Reading a minibinder's interface with the molecular chaperone Tir

The binder covers a surface of the molecular chaperone Tir, from Pseudomonadota, made of a beta sheet, neighboring helices and their connecting loops. The binder itself is a 66-residue protein with a helix and four strands. All structures here are predictions, and every verdict on binding is computed from their interfaces rather than measured.

Target sequence: MKTIKDFQDFLAAVRSETGIDAMTADEDGLMSVRVNDEFNLNLQFIEASGKILCFVETATLPQDAPASVYRELLAAALFGSETAGGYFALESKTGAVVYNYLFDSDRVEADVEQFVETLEKILQLCGMWAMRIEDLLKESEPEHQIEQVTTGRIYP

Starting binder: QPFLSALELLRSLNLKAIPPDDPADLIFLKSYDFVDGGVEYTMYEYYSEVLGRFRYRIKRKDEEEQ

A model of the two together, with the target as the first chain:
Amino acid sequence: MKTIKDFQDFLAAVRSETGIDAMTADEDGLMSVRVNDEFNLNLQFIEASGKILCFVETATLPQDAPASVYRELLAAALFGSETAGGYFALESKTGAVVYNYLFDSDRVEADVEQFVETLEKILQLCGMWAMRIEDLLKESEPEHQIEQVTTGRIYP
Amino acid sequence: QPFLSALELLRSLNLKAIPPDDPADLIFLKSYDFVDGGVEYTMYEYYSEVLGRFRYRIKRKDEEEQ
């Protein structure tokens, strides 16, 4: 893809085949959809590089979030080991934790199935990290820090 | 589901349209320029009080005026 119009035309073809009208890019090349009532998935086409930036707001950290949250996010990024080819970044003013993944738009056009599979993996990853961050924030609360209480439950 | 068609996989995600933001609900925080692929872009940052979330827009700074 070279232009925002090419990206819009790609999404129009996807809408035609799926009936999913929500997959619509605006005049600036941004598509935003709500996924499973859980996440806002954003796809921004960037004309200069022919890239599609995928970003997902995964969590919002309080100002006093413990260092362990930041440490685990940084550790996950080492060699991309736990970030599925993308990365988490912090918007330091609001505490937003945002997942970023960069698609090559030529490869997206060549293999739509792989593009959609990667989107699903991204959303699963964001779901897992949203839960992990919530757990880490709970562990840091003074009322709960003495308890590494395991339930001892293996499975219901 | 390793080999669902792309169509079935998309449907499984339950994609829904996001209602447009009401401009009256957005607080402009700041904008700043950045360069990607040798081209200048502007990042616009907003906060939505209704959603309690950070909002972004990326716009190409000068391409349309060439």

Each mutant is compared with the reference, the best design so far. Swaps are always in the binder.

What does L13M do, in a loop where leucine touches target Leu123 and forms a backbone hydrogen bond with target Asn36?

Result: The predicted effect is neutral. Methionine keeps both contacts and adds target Val35, suggesting that either hydrophobic side chain serves.

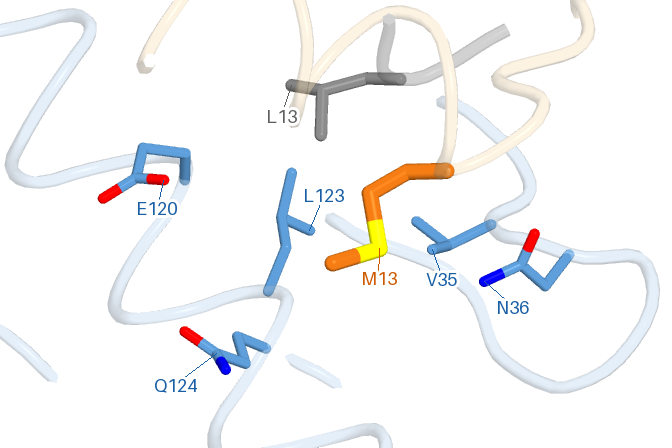
L13M near target Val35, Asn36 and Leu123, with the old side chain gray, the new one orange and target residues blue. Each close-up shows one of several predicted models, with close polar atoms joined by dashes; only those that persist from model to model count as bonds in the text.

How does L15I fare in the first strand, where leucine lies against target Ile20, Met23 and Val35?

Result: It outperforms in silico and becomes the reference. Isoleucine touches target Ile20 and Val33. In the binder's helix, Phe3 gains target Glu113, Val116 and Glu117, while Ala6, Leu7 and Leu9 lose contacts. Isoleucine's greater preference for strands may seat the binder better.

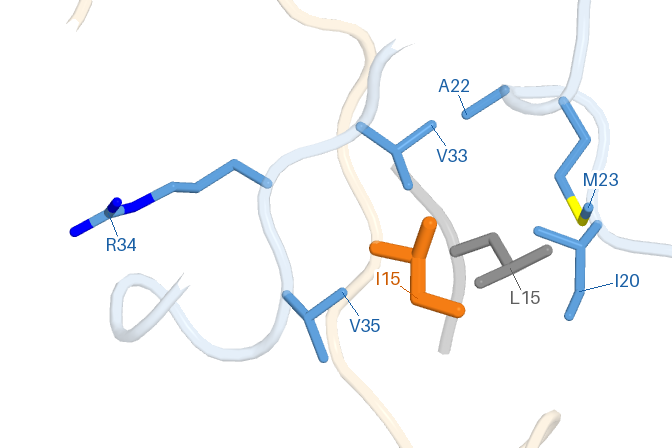
L15I beside target Ile20, Met23, Val33 and Val35.

What follows from I15Y with Y47H, given that the isoleucine touches target Ile20 and Val33, and the tyrosine target Thr94?

Result: Predicted binding holds level. Tyr15 keeps both partners and adds target Val35, while His47 has no steady contact. Position 15 apparently accepts a larger strand-favoring residue.

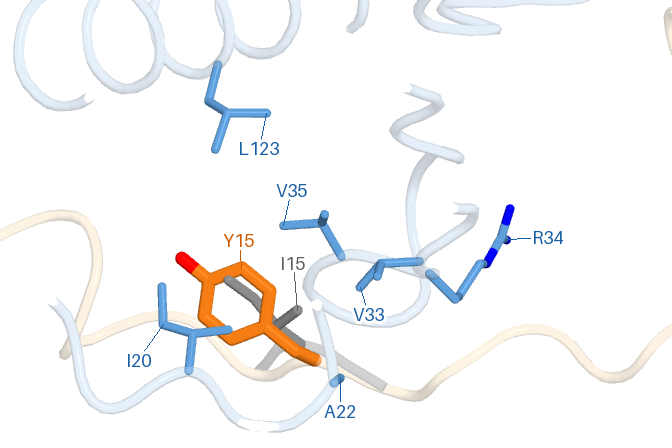
I15Y beside target Ile20, Val33 and Val35.

What about F3Y with F54Y? Binder Phe3 rests on target Glu113, Val116 and Glu117, and Phe54 on target Glu91.

Result: The mutant ties with the reference in silico. Tyr3 adds a hydrogen bond to target Glu17; Tyr54 trades target Glu91 for Thr94 and Ala96, hydrogen-bonding to the threonine. The new bonds may merely replace bonds to water.

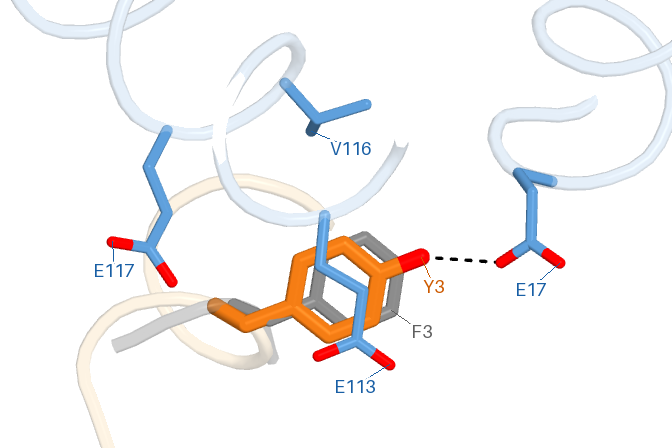
F3Y among target Glu17, Glu113, Val116 and Glu117.

How do K16G and Y56H fare, when the lysine pairs its backbone with target Arg34 and the tyrosine leans on target Phe55?

Result: The predicted effect is negative. Both contacts survive, but binder Ile18 loses its backbone bond to target Ser32, and binder Ala6 leaves target Val116. Glycine may loosen the strand, or histidine may cover the phenylalanine less well.

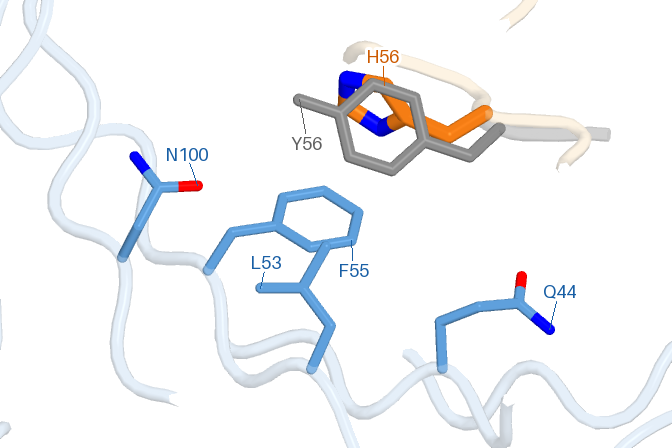
Y56H near target Gln44, Leu53 and Phe55.

What happens with L10K and R11F in the helix? The leucine touches target Glu120, and the arginine hydrogen-bonds to the backbone of target Glu17 and Thr18.

Result: The mutant underperforms badly in silico, and its placement is too uncertain to read contacts from. Phenylalanine cannot donate arginine's hydrogen bonds, and lysine puts charge at a hydrophobic position; either could be responsible.

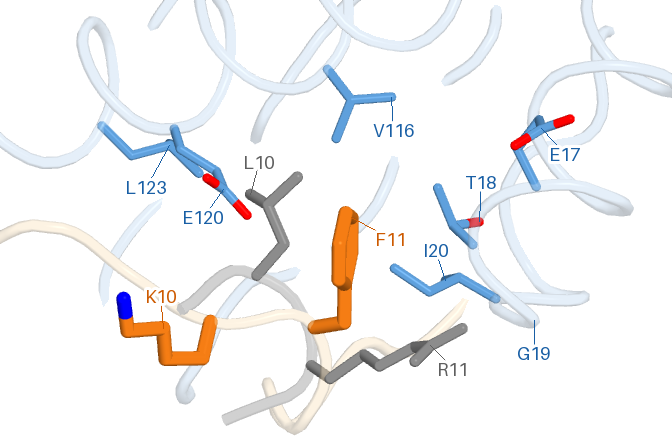
L10K and R11F near target Glu17, Thr18, Val116 and Glu120.

And P2R with L10H, where the proline touches target Glu117 and the leucine target Glu120?

Result: The predicted effect is strongly negative, again without a reliable binding position. Both mutants that make position 10 more polar fare poorly, which implicates leucine's loss, though each carries another swap.

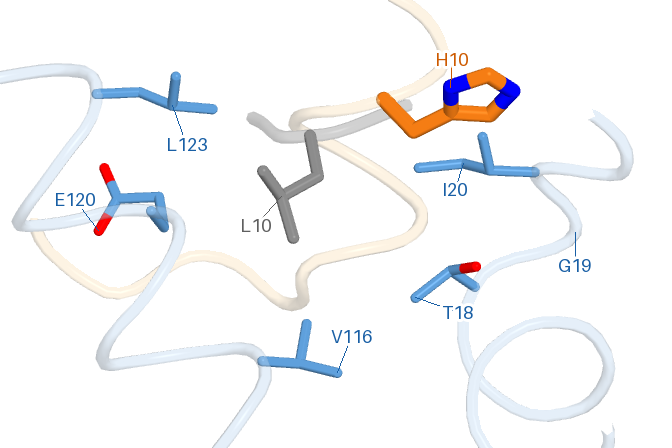
L10H near target Val116, Glu120 and Leu123.

What comes of I27T with Y47D? The isoleucine has no steady target partner, and the tyrosine touches target Thr94.

Result: Little changes in the prediction. Neither new residue holds a contact, so the tyrosine's contact again looks dispensable.

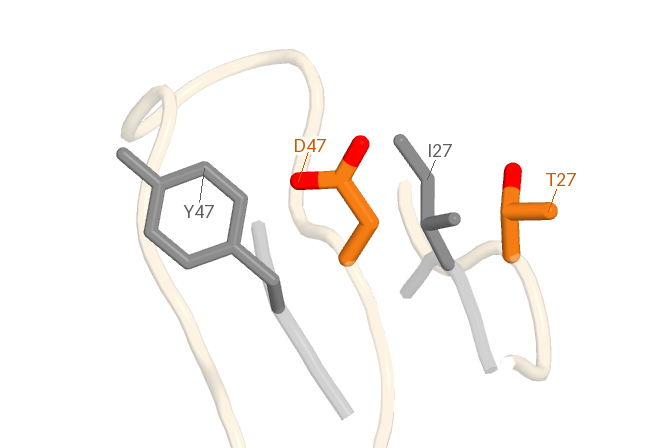
I27T and Y47D, with the old binder laid onto the new pose and no target residue close enough to draw.

How do R53A and F54L fare in the fourth strand, where the arginine only grazes target Asn40 and Glu57 and the phenylalanine rests on target Glu91?

Result: This mutant outperforms by a wide margin in silico and becomes the reference. Ala53 still makes little contact, but Leu54 touches target Glu57, Glu91, Thr94 and Ala96, with a backbone hydrogen bond to Glu57. Binder Arg55 gains a hydrogen bond to target Ser32. Smaller side chains may let the strand settle closer, though the credit cannot be divided.

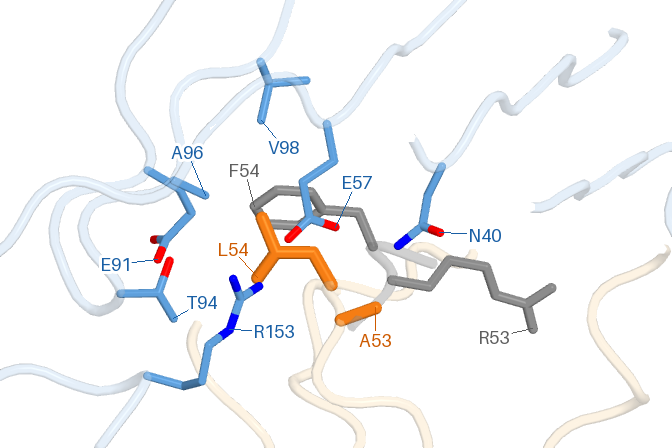
R53A and F54L near target Asn40, Glu57, Glu91, Thr94 and Ala96.

What do K16Q and A17Y do, where the lysine pairs its backbone with target Arg34 and the alanine touches target Ala22?

Result: The predicted effect is neutral. Gln16 keeps the pairing, and Tyr17 adds target Thr24, while binder Arg11 and Ile15 each lose a contact. Position 16 seems to need no positive charge.

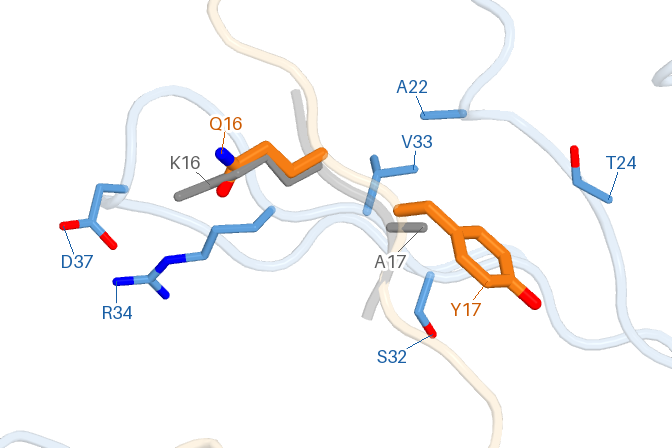
K16Q and A17Y beside target Ala22, Thr24 and Arg34.

What about N14V with E45H? The asparagine's backbone bonds to target Asn36, and the glutamate sits near the like charge of target Glu91.

Result: The pair underperforms in silico. Val14 keeps the backbone bonds, and His45 removes the apparent repulsion while scarcely reaching target Glu91. The contacts do not explain the decline, although valine may suit the loop's shape less well.

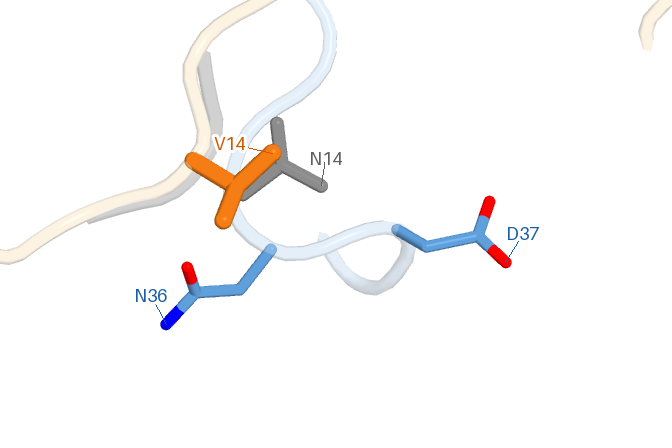
N14V beside target Asn36 and Asp37.

How do A6N and Y47W fare, with the alanine against target Val116, Glu117 and Glu120, and the tyrosine now just brushing target Thr94?

Result: Predicted binding falls steeply. Trp47 rests on target Thr94, but Asn6 makes only faint contact, and binder Phe3 loses target Glu117. Since position 47 has tolerated other swaps, the likelier cause is a larger, polar residue disturbing the close fit between helices.

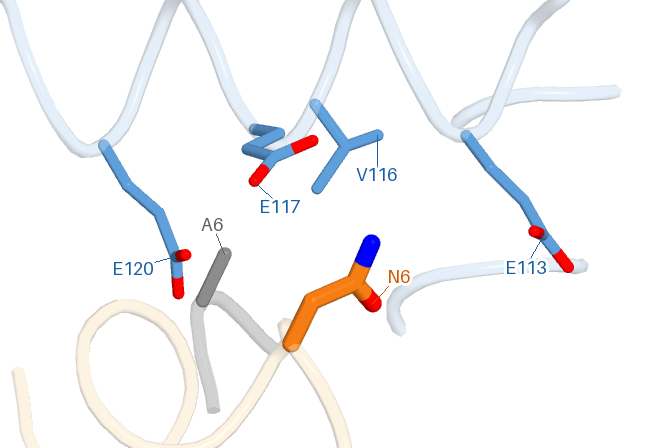
A6N facing target Val116, Glu117 and Glu120.

What follows from L9F with M43G, where the leucine touches target Glu120 and the methionine has no steady partner?

Result: The predicted effect is positive, and this mutant becomes the reference. Phe9 spans target Glu120, Leu123 and Gln124, while Gly43 stays out of contact. Binder Leu29 gains target Thr94, as Leu10 and Leu54 lose contacts. The ring's broader coverage plausibly helps, but glycine's share is unknown.

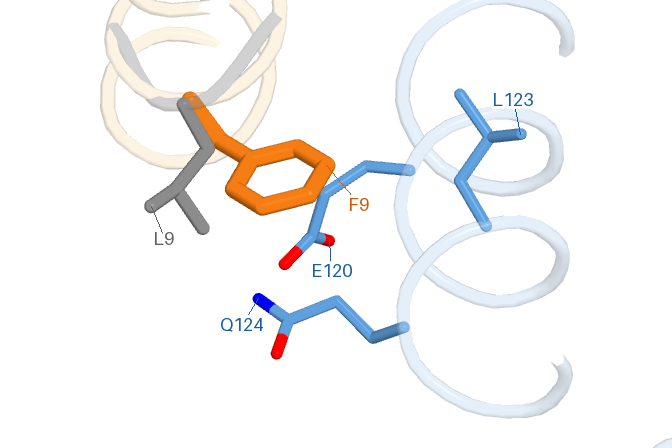
L9F against target Glu120, Leu123 and Gln124.

What happens with R11L and L29K? The arginine bonds to the backbone of target Glu17 and Thr18, and the leucine lies on target Lys93 and Thr94.

Result: The mutant underperforms heavily in silico. Both new residues hardly reach the target, and binder Phe9 loses target Leu123. Leu11 cannot supply arginine's hydrogen bonds, and Lys29 may be repelled by target Lys93.

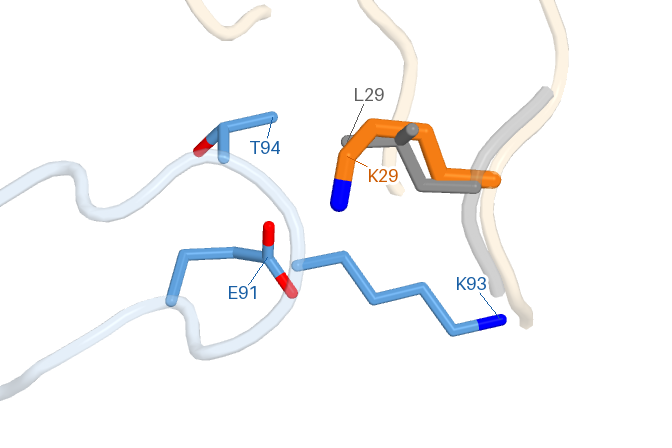
L29K near target Glu91, Lys93 and Thr94.

How do Y41F and A53R fare? The tyrosine touches target Ile46 and Ala48 and hydrogen-bonds to the latter's backbone; the alanine grazes target Asn40 and Glu57.

Result: The predicted effect is negative. Phe41 retains only its packing against target Ala48, while Arg53 gains a hydrogen bond to target Ser32, and other contacts shift. The missing hydroxyl, the restored bulk at position 53, or both may be the cost.

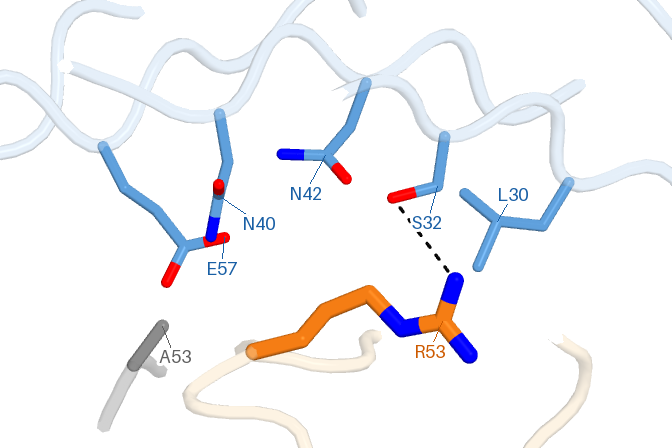
A53R near target Ser32, Asn40 and Glu57.

And G37M with A53R, where the glycine skims target Ala48 and Ser49, and the alanine target Asn40 and Glu57?

Result: This pair underperforms sharply in silico. Met37 packs against both its neighbors, Arg53 makes little contact, and binder Ala17 loses target Ala22. The loop may need glycine's flexibility. Both mutants restoring arginine decline, consistent with a preference for alanine, though neither isolates it.

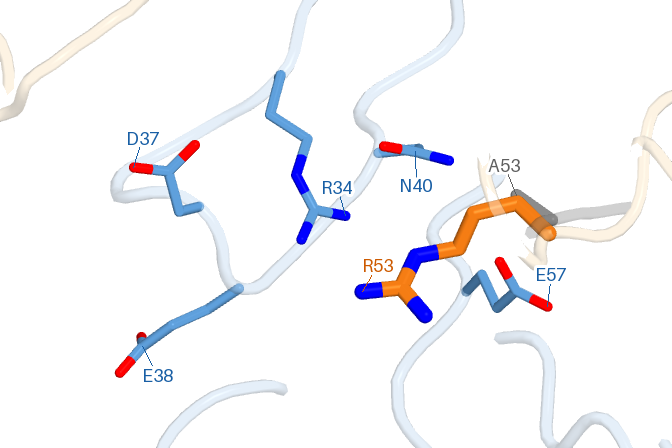
A53R near target Arg34, Asn40 and Glu57.

The best design overall carries L9F, L15I, M43G, R53A and F54L. It far outperforms the starting binder in silico, and its interface is predicted with confidence.

Final binder: QPFLSALEFLRSLNIKAIPPDDPADLIFLKSYDFVDGGVEYTGYEYYSEVLGALRYRIKRKDEEEQ

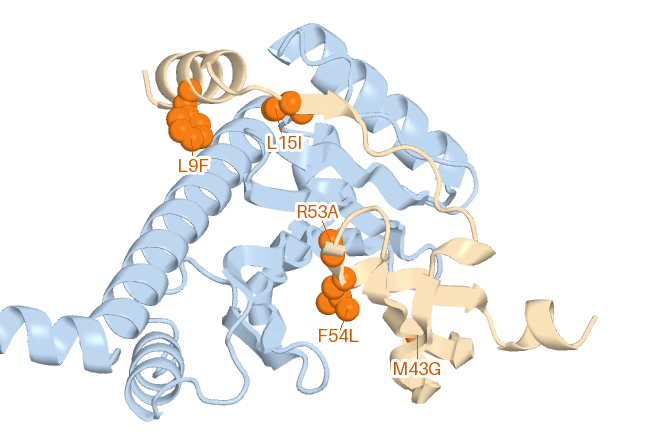
The final complex, with the target pale blue, the binder pale orange and side chains that differ from the start as orange spheres.

What does this target want? The predictions favor a binder strand whose backbone, from Asn14 to Ile18, pairs with target Asn36, Arg34 and Ser32, with a strand-favoring hydrophobic residue at position 15 over target Ile20, Val33 and Val35. Along the target helix from Glu113 to Gln124, they favor aromatic rings at binder positions 3 and 9 and a small alanine at 6. Binder Leu10 appears worth keeping, as does Arg11, which bonds to the backbone of target Glu17 and Thr18.

Across the sheet, the favored binder has Ala53 with Leu54 near target Glu57 and Glu91, Leu29 at target Lys93, Tyr41 bonding to target Ala48, and Tyr56 on target Phe55. The predictions discourage polar residues at binder positions 6 and 10, hydrophobic ones at 11, lysine at 29, glycine at 16, valine at 14, and bulk at 37 or 53. These warnings all come from paired swaps, so each is an inference.